# Nanobody design against a bacterial four helix bundle protein

Target, a four helix bundle protein from bacteria: MQSLGNILKTKTVDKNKYIFREFQDYGVRLAEDLGDLAHKSLYIRLAKTVDRQILEQCKRFVIDSNANNKGALFMWKMKQLHQKVHNT

Starting nanobody, numbered sequentially rather than by an antibody scheme: EVQLVESGGGLVKPGGSLRLSCAASGFTFSNYQMAWFRQAPGKEREFVSAIFTDGSTYYVDSVKGRFTISRDNAKNSLYLQMNSLRAEDTAVYYCAALKIDWELLNFKLYWGQGTLVTVSS

Predicted starting complex, target first:
């Protein structure tokens, strides 16, 4: 019966490591997709702090746009959507 | 303090032209990415065009080929030349300034008060 408590603690630790790794992986992948790996730390922070659905909407908009500076366009779109949600 | 002041809006017939200006003060203009947004009556504010610190530009499809964004860093001014105007271009147009602080991983975003463009017969 001691094993059930240990199993639950182990699963909790593994889940937290997975969640942290998932945010980091998402942020790096987003920076890659936008051609902006030099600024990957900001994308990792956004992956942790901004609603994932907002980030995905911004990514889709930018990828479909054929823009030359996709990283900067992403930031404009994200601030538009994020600002609207929090200001209105 | 930061100010963005738009001007050049007005009433124009379909097919006409207007030139919008945005005078900026209170920040280092050349360090900011600049954009125009617009808000039509009863609609949400939408992105129109951007000009980045490296001079590259972006336009949404609905204005591409009709609108031209430009900046003059010496005059701290942003412009939007609007040609072949349509009724659906009727909106309040907003100047916006964005700086990404890559060291602090932070954003500075400022808005103007808006200038009204009405396209009507």
């Amino acid at each position: 019966m001691q094993s059930l408590g240990n199993i639950l603690k182990t699963k909790t630790v593994d889940k937290n490591k997975y969640i942290f790794r998932e945010f980091q992986d998402y942020g790096v992948r987003l920076a890659e997709d936008l051609g902006d790996l030099a600024h990957k730390s900001l994308y990792i922070r956004l992956a942790k702090t901004v609603d994932r659905q907002i980030l995905e909407q911004c990514k889709r908009f930018v990828i479909d746009s054929n823009a030359n500076n996709k990283g900067a366009l992403f930031m404009w779109k994200m601030k538009q959507l994020h600002q609207k949600v929090h200001n209105t | 303090e930061v100010q963005l002041v738009e001007s050049g809006g007005g009433l124009v017939k379909p097919g006409g032209s207007l030139r919008l200006s945005c005078a900026a003060s209170g920040f280092t203009f050349s360090n900011y990415q600049m954009a125009w947004f617009r808000q039509a009556p009863g609609k949400e504010r939408e992105f129109v065009s951007a000009i980045f610190t490296d001079g590259s530009t972006y336009y949404v499809d609905s204005v591409k080929g009709r609108f031209t964004i430009s900046r003059d860093n010496a005059k701290n001014s942003l412009y939007l030349q609007m040609n072949s105007l349509r009724a659906e271009d009727t909106a309040v147009y907003y100047c916006a300034a964005l700086k990404i602080d890559w060291e602090l991983l932070n954003f500075k975003l400022y808005w103007g008060q808006g200038t009204l463009v009405t396209v009507s017969s």

Every structure and outcome here is computed, and none has been measured.

## Step 1: W102Y/L104S

W102Y/L104S changes two CDR3 residues whose contacts are unknown, since the starting design has no reliable pose. Carrying both mutations, the binder is predicted to attach more firmly, and it becomes the current lead. Y102 rests on target H39 and L42, while S104 only brushes target R45. A small polar residue may suit that fringe position better than leucine, but the two effects cannot be separated.

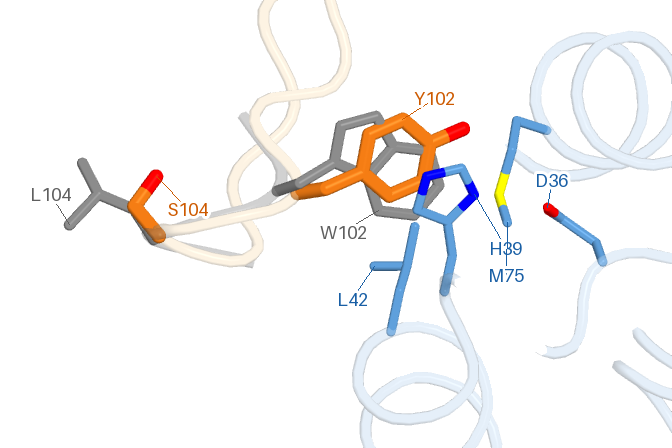
W102Y/L104S near target D36, H39, L42 and M75, with old side chains gray, new ones orange and target residues blue. Each close-up shows one of several predicted models, with close polar atoms joined by dashes; only those that persist from model to model count as bonds in the text.

## Step 2: L98I/Y102T/F107Y

In CDR3, L98 touches target M75 and W76, Y102 touches target H39 and L42, and F107 lies against target L42, M75, M78 and K79. L98I/Y102T/F107Y renders predicted binding far weaker than the current lead's. No dependable pose remains. Losing the ring at 102 may be costly, as may adding a branch or a hydroxyl at the other two, largely nonpolar, sites.

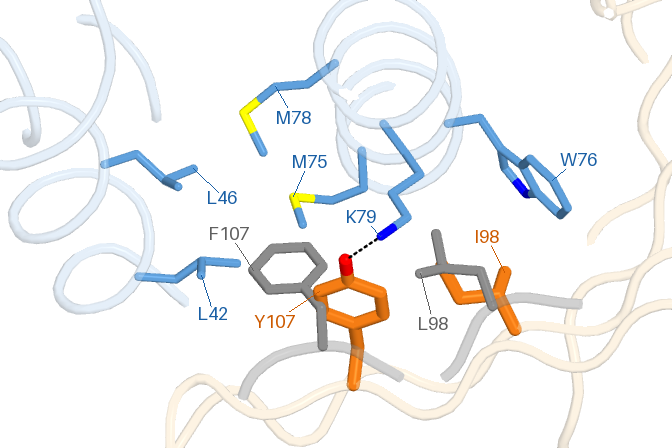
F107Y and L98I with target L42, L46, M75, W76, M78 and K79.

## Step 3: Q33I/F52I/L98F

Q33 in CDR1 hydrogen bonds to target W76, F52 in CDR2 covers target N69, A72, L73 and W76, and L98 meets target M75 and W76. With Q33I/F52I/L98F, computed binding deteriorates sharply relative to the current lead. The variant cannot be placed reliably. All three positions border target W76, so the fit around that ring is probably disturbed.

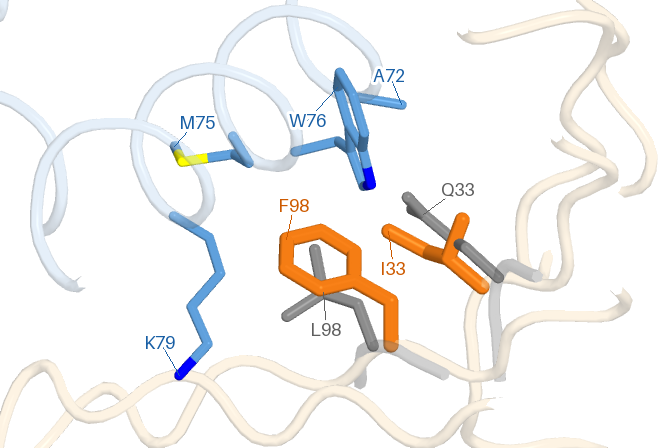
L98F and Q33I with target A72, M75, W76 and K79.

## Step 4: F52L/Y58F/Y102W

In CDR2, Y58 lies on target F61, S65 and L73, sharing the last with F52, while Y102 in CDR3 contacts target H39 and L42. Carrying F52L/Y58F/Y102W, the binder is expected to attach far less firmly than the current lead. Its contacts are uncertain. The loss of the F52 ring and the Y58 hydroxyl may loosen CDR2.

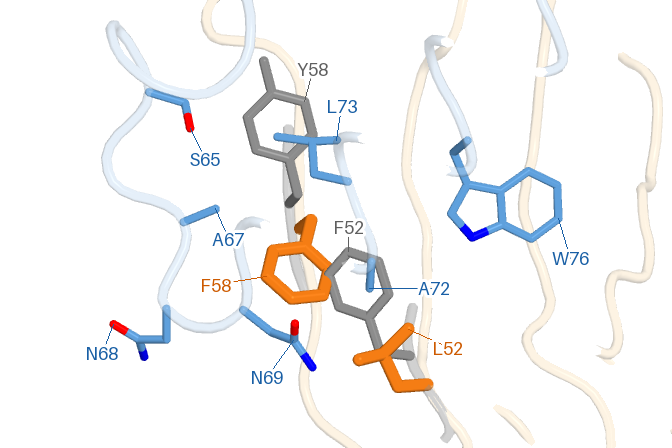
Y58F and F52L with target S65, A67, N68, N69, A72, L73 and W76.

## Step 5: Q33D/F52L/Y58F

The same CDR2 pair, both touching target L73, now changes along with Q33, a partner of target W76. Q33D/F52L/Y58F renders the modelled binder much less potent than the current lead. No clear pose emerges. Beyond any CDR2 effect, a carboxylate may be costly to bury beside tryptophan.

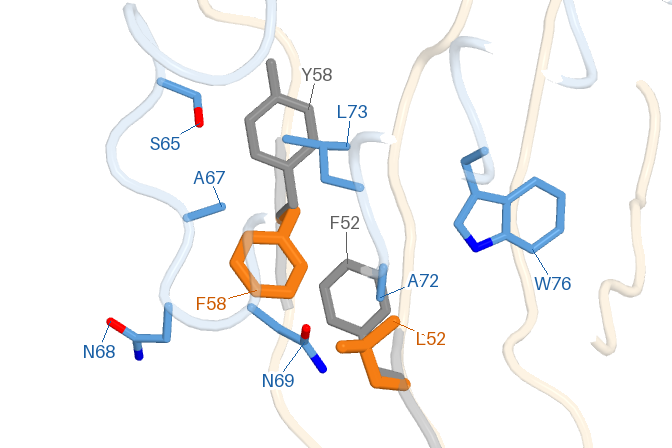
Y58F and F52L laid onto the current lead's pose, near target S65, N69, A72, L73 and W76.

## Step 6: F52L/Y58F/L105V

Here the CDR2 pair changes with L105, a CDR3 residue lying against target L42 and R45. For F52L/Y58F/L105V, predicted binding deteriorates relative to the current lead. The binder's placement is again unsure. The recurring pair is a plausible cause, though the shorter valine may also fall short of the target.

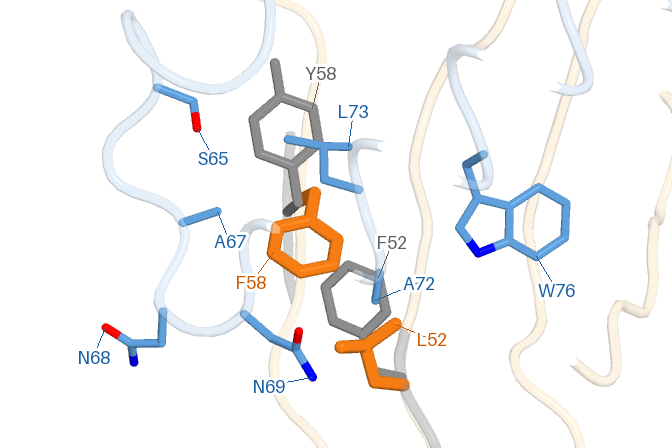
Y58F and F52L beside target S65, A67, N69, A72, L73 and W76.

## Step 7: S56Q/Y102Q/L105W

S56 in CDR2 grazes target N69, while Y102 and L105 together cover target H39, L42 and R45. Carrying S56Q/Y102Q/L105W, the binder is predicted to hold far less firmly than the current lead. No trustworthy contacts can be assigned. Glutamine may be a poor substitute for the flat ring at 102, and tryptophan may crowd position 105.

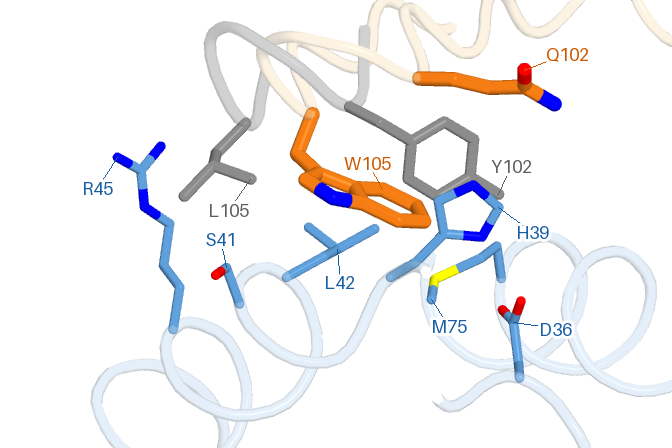
L105W and Y102Q laid onto the current lead's pose, near target D36, H39, S41, L42, R45 and M75.

## Step 8: L109E

L109 in CDR3 sits against target W76 and K79. L109E renders the binder about as potent as before in prediction, and the current lead stays. E109 keeps contact with target K79 and forms a salt bridge to it. However, target W76 loses its packing with residues 109 and 52 of the binder and its hydrogen bond with Q33. The gain and the losses may cancel.

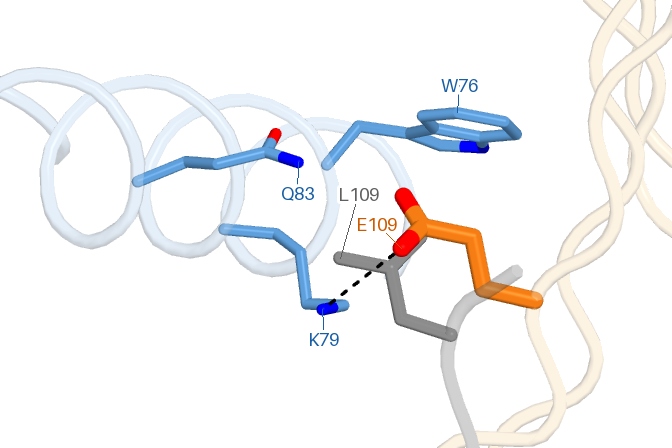
L109E with target W76, K79 and Q83.

## Step 9: Q33W/M34I/L98A

Q33 and L98 both press on target W76, which M34 in CDR1 only skims. With Q33W/M34I/L98A, computed binding persists roughly unchanged, and the current lead is kept. W33 covers target M75 and W76 without the hydrogen bond, and A98 meets target W76 and K79. CDR3 gains contacts with target L46 and H82 and a backbone hydrogen bond to K79, while binder I100 and F107 leave target M75. The larger residue at 33 may fill space vacated at 98.

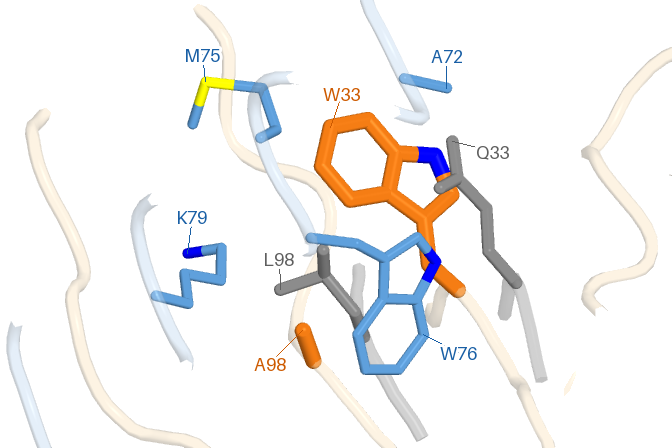
Q33W and L98A with target A72, M75, W76 and K79.

## Step 10: Y102W/N106D/K108P

Y102 touches target H39 and L42, whereas N106 and K108, also in CDR3, make no lasting contact. Carrying Y102W/N106D/K108P, the binder is expected to attach more firmly, and it becomes the current lead.

W102 spreads across target D36, H39, L42, Y43, G71 and M75. D106 still has no steady partner, and P108 grazes target Q83. I100 gains target A72, and L105 gains target L46 and a backbone hydrogen bond to K79, although binder F52 leaves target L73 and W76. The broad indole probably helps by bridging two stretches of the target, but proline may also shape the loop, so no single mutation earns the credit.

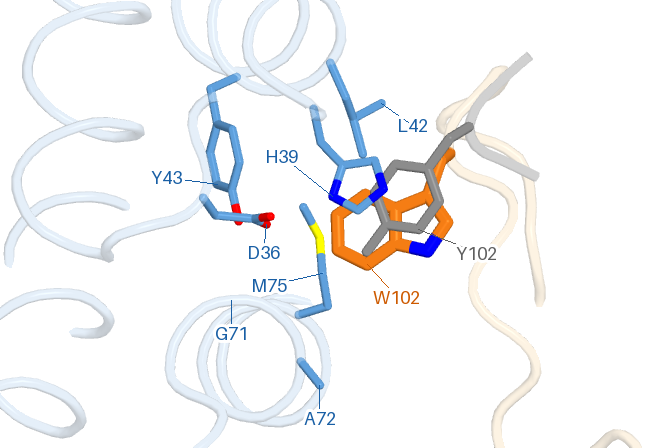
Y102W with target D36, H39, L42, Y43, G71, A72 and M75.

## Step 11: W102I

W102 fills the patch that includes target H39, L42, Y43 and M75. W102I renders predicted binding far weaker than the current lead's. The variant has no reliable pose. This single change suggests that hydrophobicity is not enough here and that the patch favors a broad aromatic face.

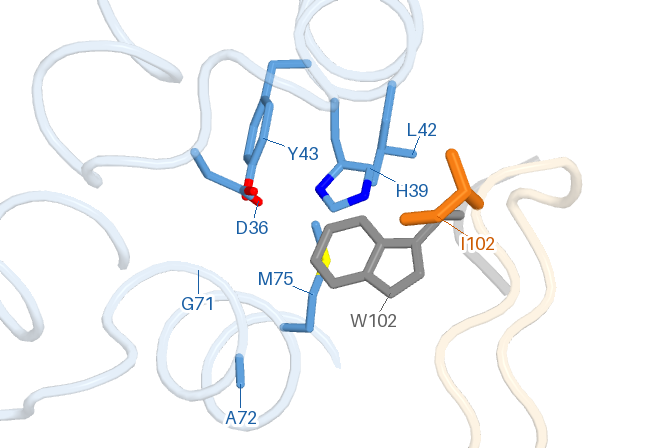
W102I with target D36, H39, L42, Y43, G71, A72 and M75.

## Step 12: S104K/L109P

S104 lightly touches target L42 and R45. L109 rests on target W76, K79 and Q80, with a backbone hydrogen bond to Q83. For S104K/L109P, modelled binding deteriorates relative to the current lead. K104 stays peripheral, and P109 contacts only target K79 and Q83. The hydrogen bonds from binder positions 33, 107 and 109 disappear, perhaps because proline distorts this end of CDR3. Lysine near target R45 may add charge repulsion.

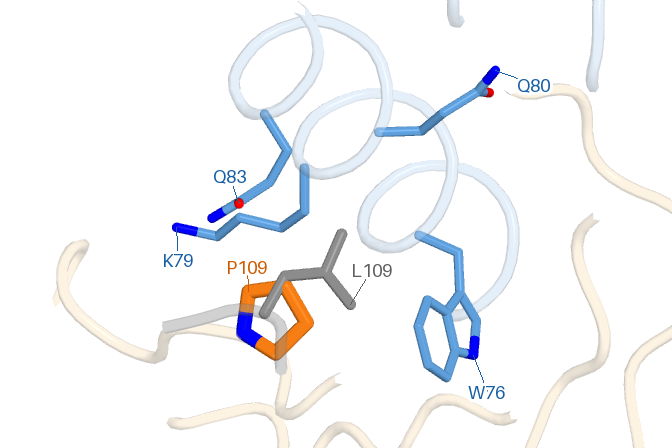
L109P with target W76, K79, Q80 and Q83.

## Step 13: F107E

F107 lies along target K79 and makes a backbone hydrogen bond to it. Carrying F107E, the binder is predicted to attach far less firmly than the current lead. No convincing pose survives. Although glutamate could pair with lysine, this site seems to prefer a ring against the lysine's nonpolar stem.

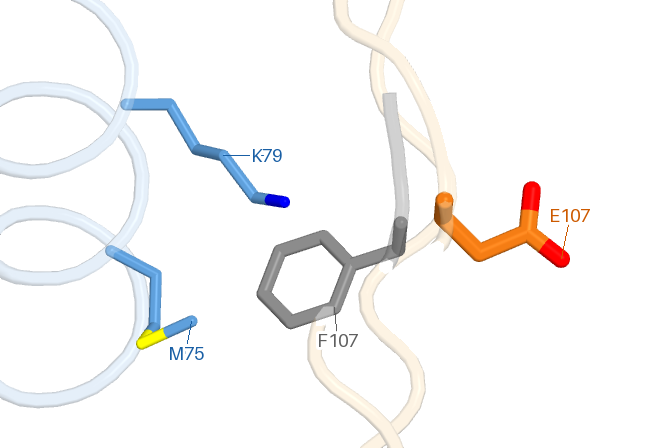
F107E with target M75 and K79.

## Step 14: Q33N/L98W

Q33 and L98 both contact target W76, Q33 also through a hydrogen bond. Q33N/L98W renders the modelled binder much less potent than the current lead. Its position on the target is unresolved. As with phenylalanine in step 3, a bulky ring at 98 may crowd target W76, though neither change is tested alone.

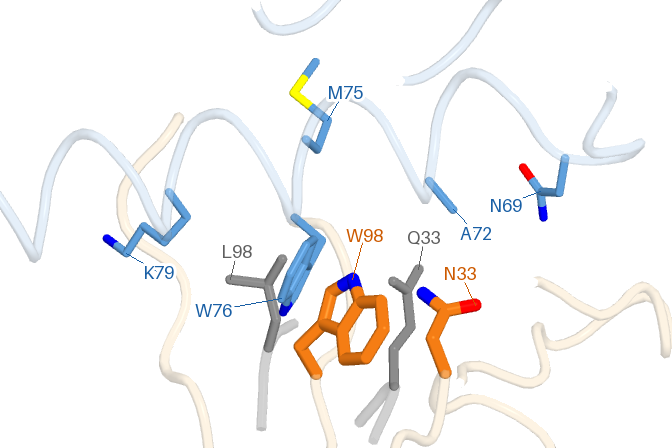
L98W and Q33N with target N69, A72, M75, W76 and K79.

## Step 15: I100W/S104M/F107L

In CDR3, I100 sits on target A72 and M75, S104 skims target L42 and R45, and F107 holds target K79. With I100W/S104M/F107L, computed binding deteriorates steeply relative to the current lead. The new contacts cannot be determined. Tryptophan may be too large at 100, or leucine may fail to replace the ring at 107.

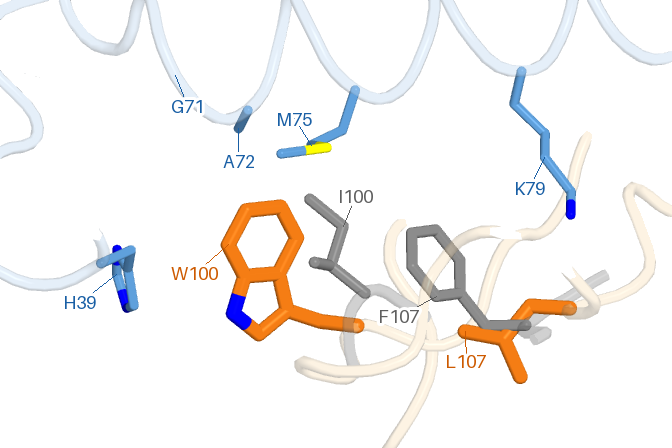
I100W and F107L with target H39, G71, A72, M75 and K79.

## Step 16: F29A/F52L/Y58F

F29 in CDR1 has no stable target contact, F52 touches target N69 and A72, and Y58 touches target S65, A67 and L73. Carrying F29A/F52L/Y58F, the binder is expected to attach far less firmly than the current lead. Its pose is uncertain. The CDR2 pair is again suspect, and F29A may also remove internal support for CDR1.

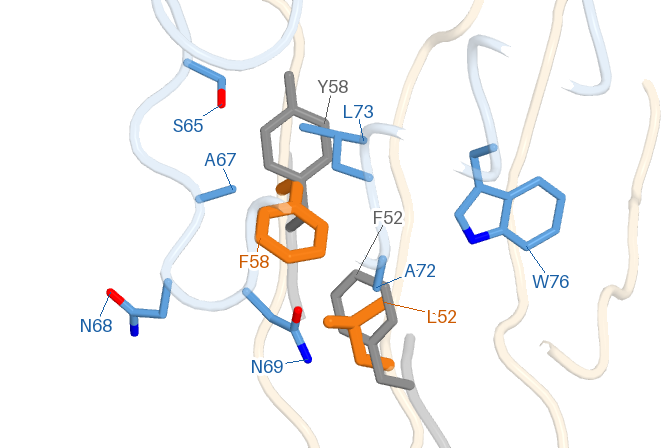
Y58F and F52L near target S65, A67, N69, A72, L73 and W76.

## Step 17: Q33G

Q33 packs against target W76 and hydrogen bonds to it. Q33G renders the binder more potent in prediction, making it the current lead. G33 scarcely reaches target W76, but F52 regains target L73 and W76, and D54 gains a hydrogen bond to target N69. Y58 gives up target A67. Removing the side chain probably lets CDR2 settle against the target, outweighing the lost bond.

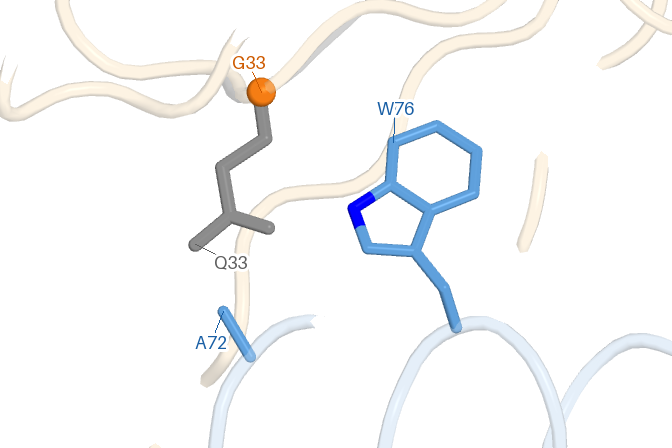
Q33G with target A72 and W76.

## The final design and what the target wants

The best design is the one from step 17: EVQLVESGGGLVKPGGSLRLSCAASGFTFSNYGMAWFRQAPGKEREFVSAIFTDGSTYYVDSVKGRFTISRDNAKNSLYLQMNSLRAEDTAVYYCAALKIDWESLDFPLYWGQGTLVTVSS

It differs from the start by Q33G/L104S/N106D/K108P, with position 102 back to tryptophan. Its predicted binding is far better than the start's, and its modelled interface is moderately confident.

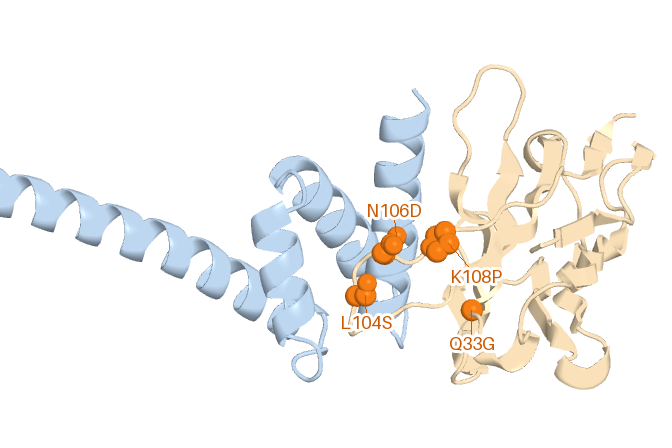
The final complex, with the target pale blue, the binder pale orange and side chains that differ from the start as orange spheres.

The predictions favor a nonpolar cradle for target W76, formed by binder A35, F37, F47, F52, A96, L98 and L109. Glycine at 33 appears to leave room for this packing. They also favor tryptophan at 102 for the patch around target H39, L42 and M75, flanked by the aliphatic I100 and L105. Binder F107 supplies a ring against target K79, and binder Y58 supplies one against target F61 and L73. Polar contacts, untested by mutation, include binder E44 with target K84 and binder D54 with target N69.

The predictions most clearly disfavor isoleucine at 102 and glutamate at 107. On the weaker evidence of combined mutations, they also argue against F52L/Y58F, bulky rings at 98 or 100, and proline at 109. A salt bridge gained at the expense of packing on target W76 brings no predicted benefit.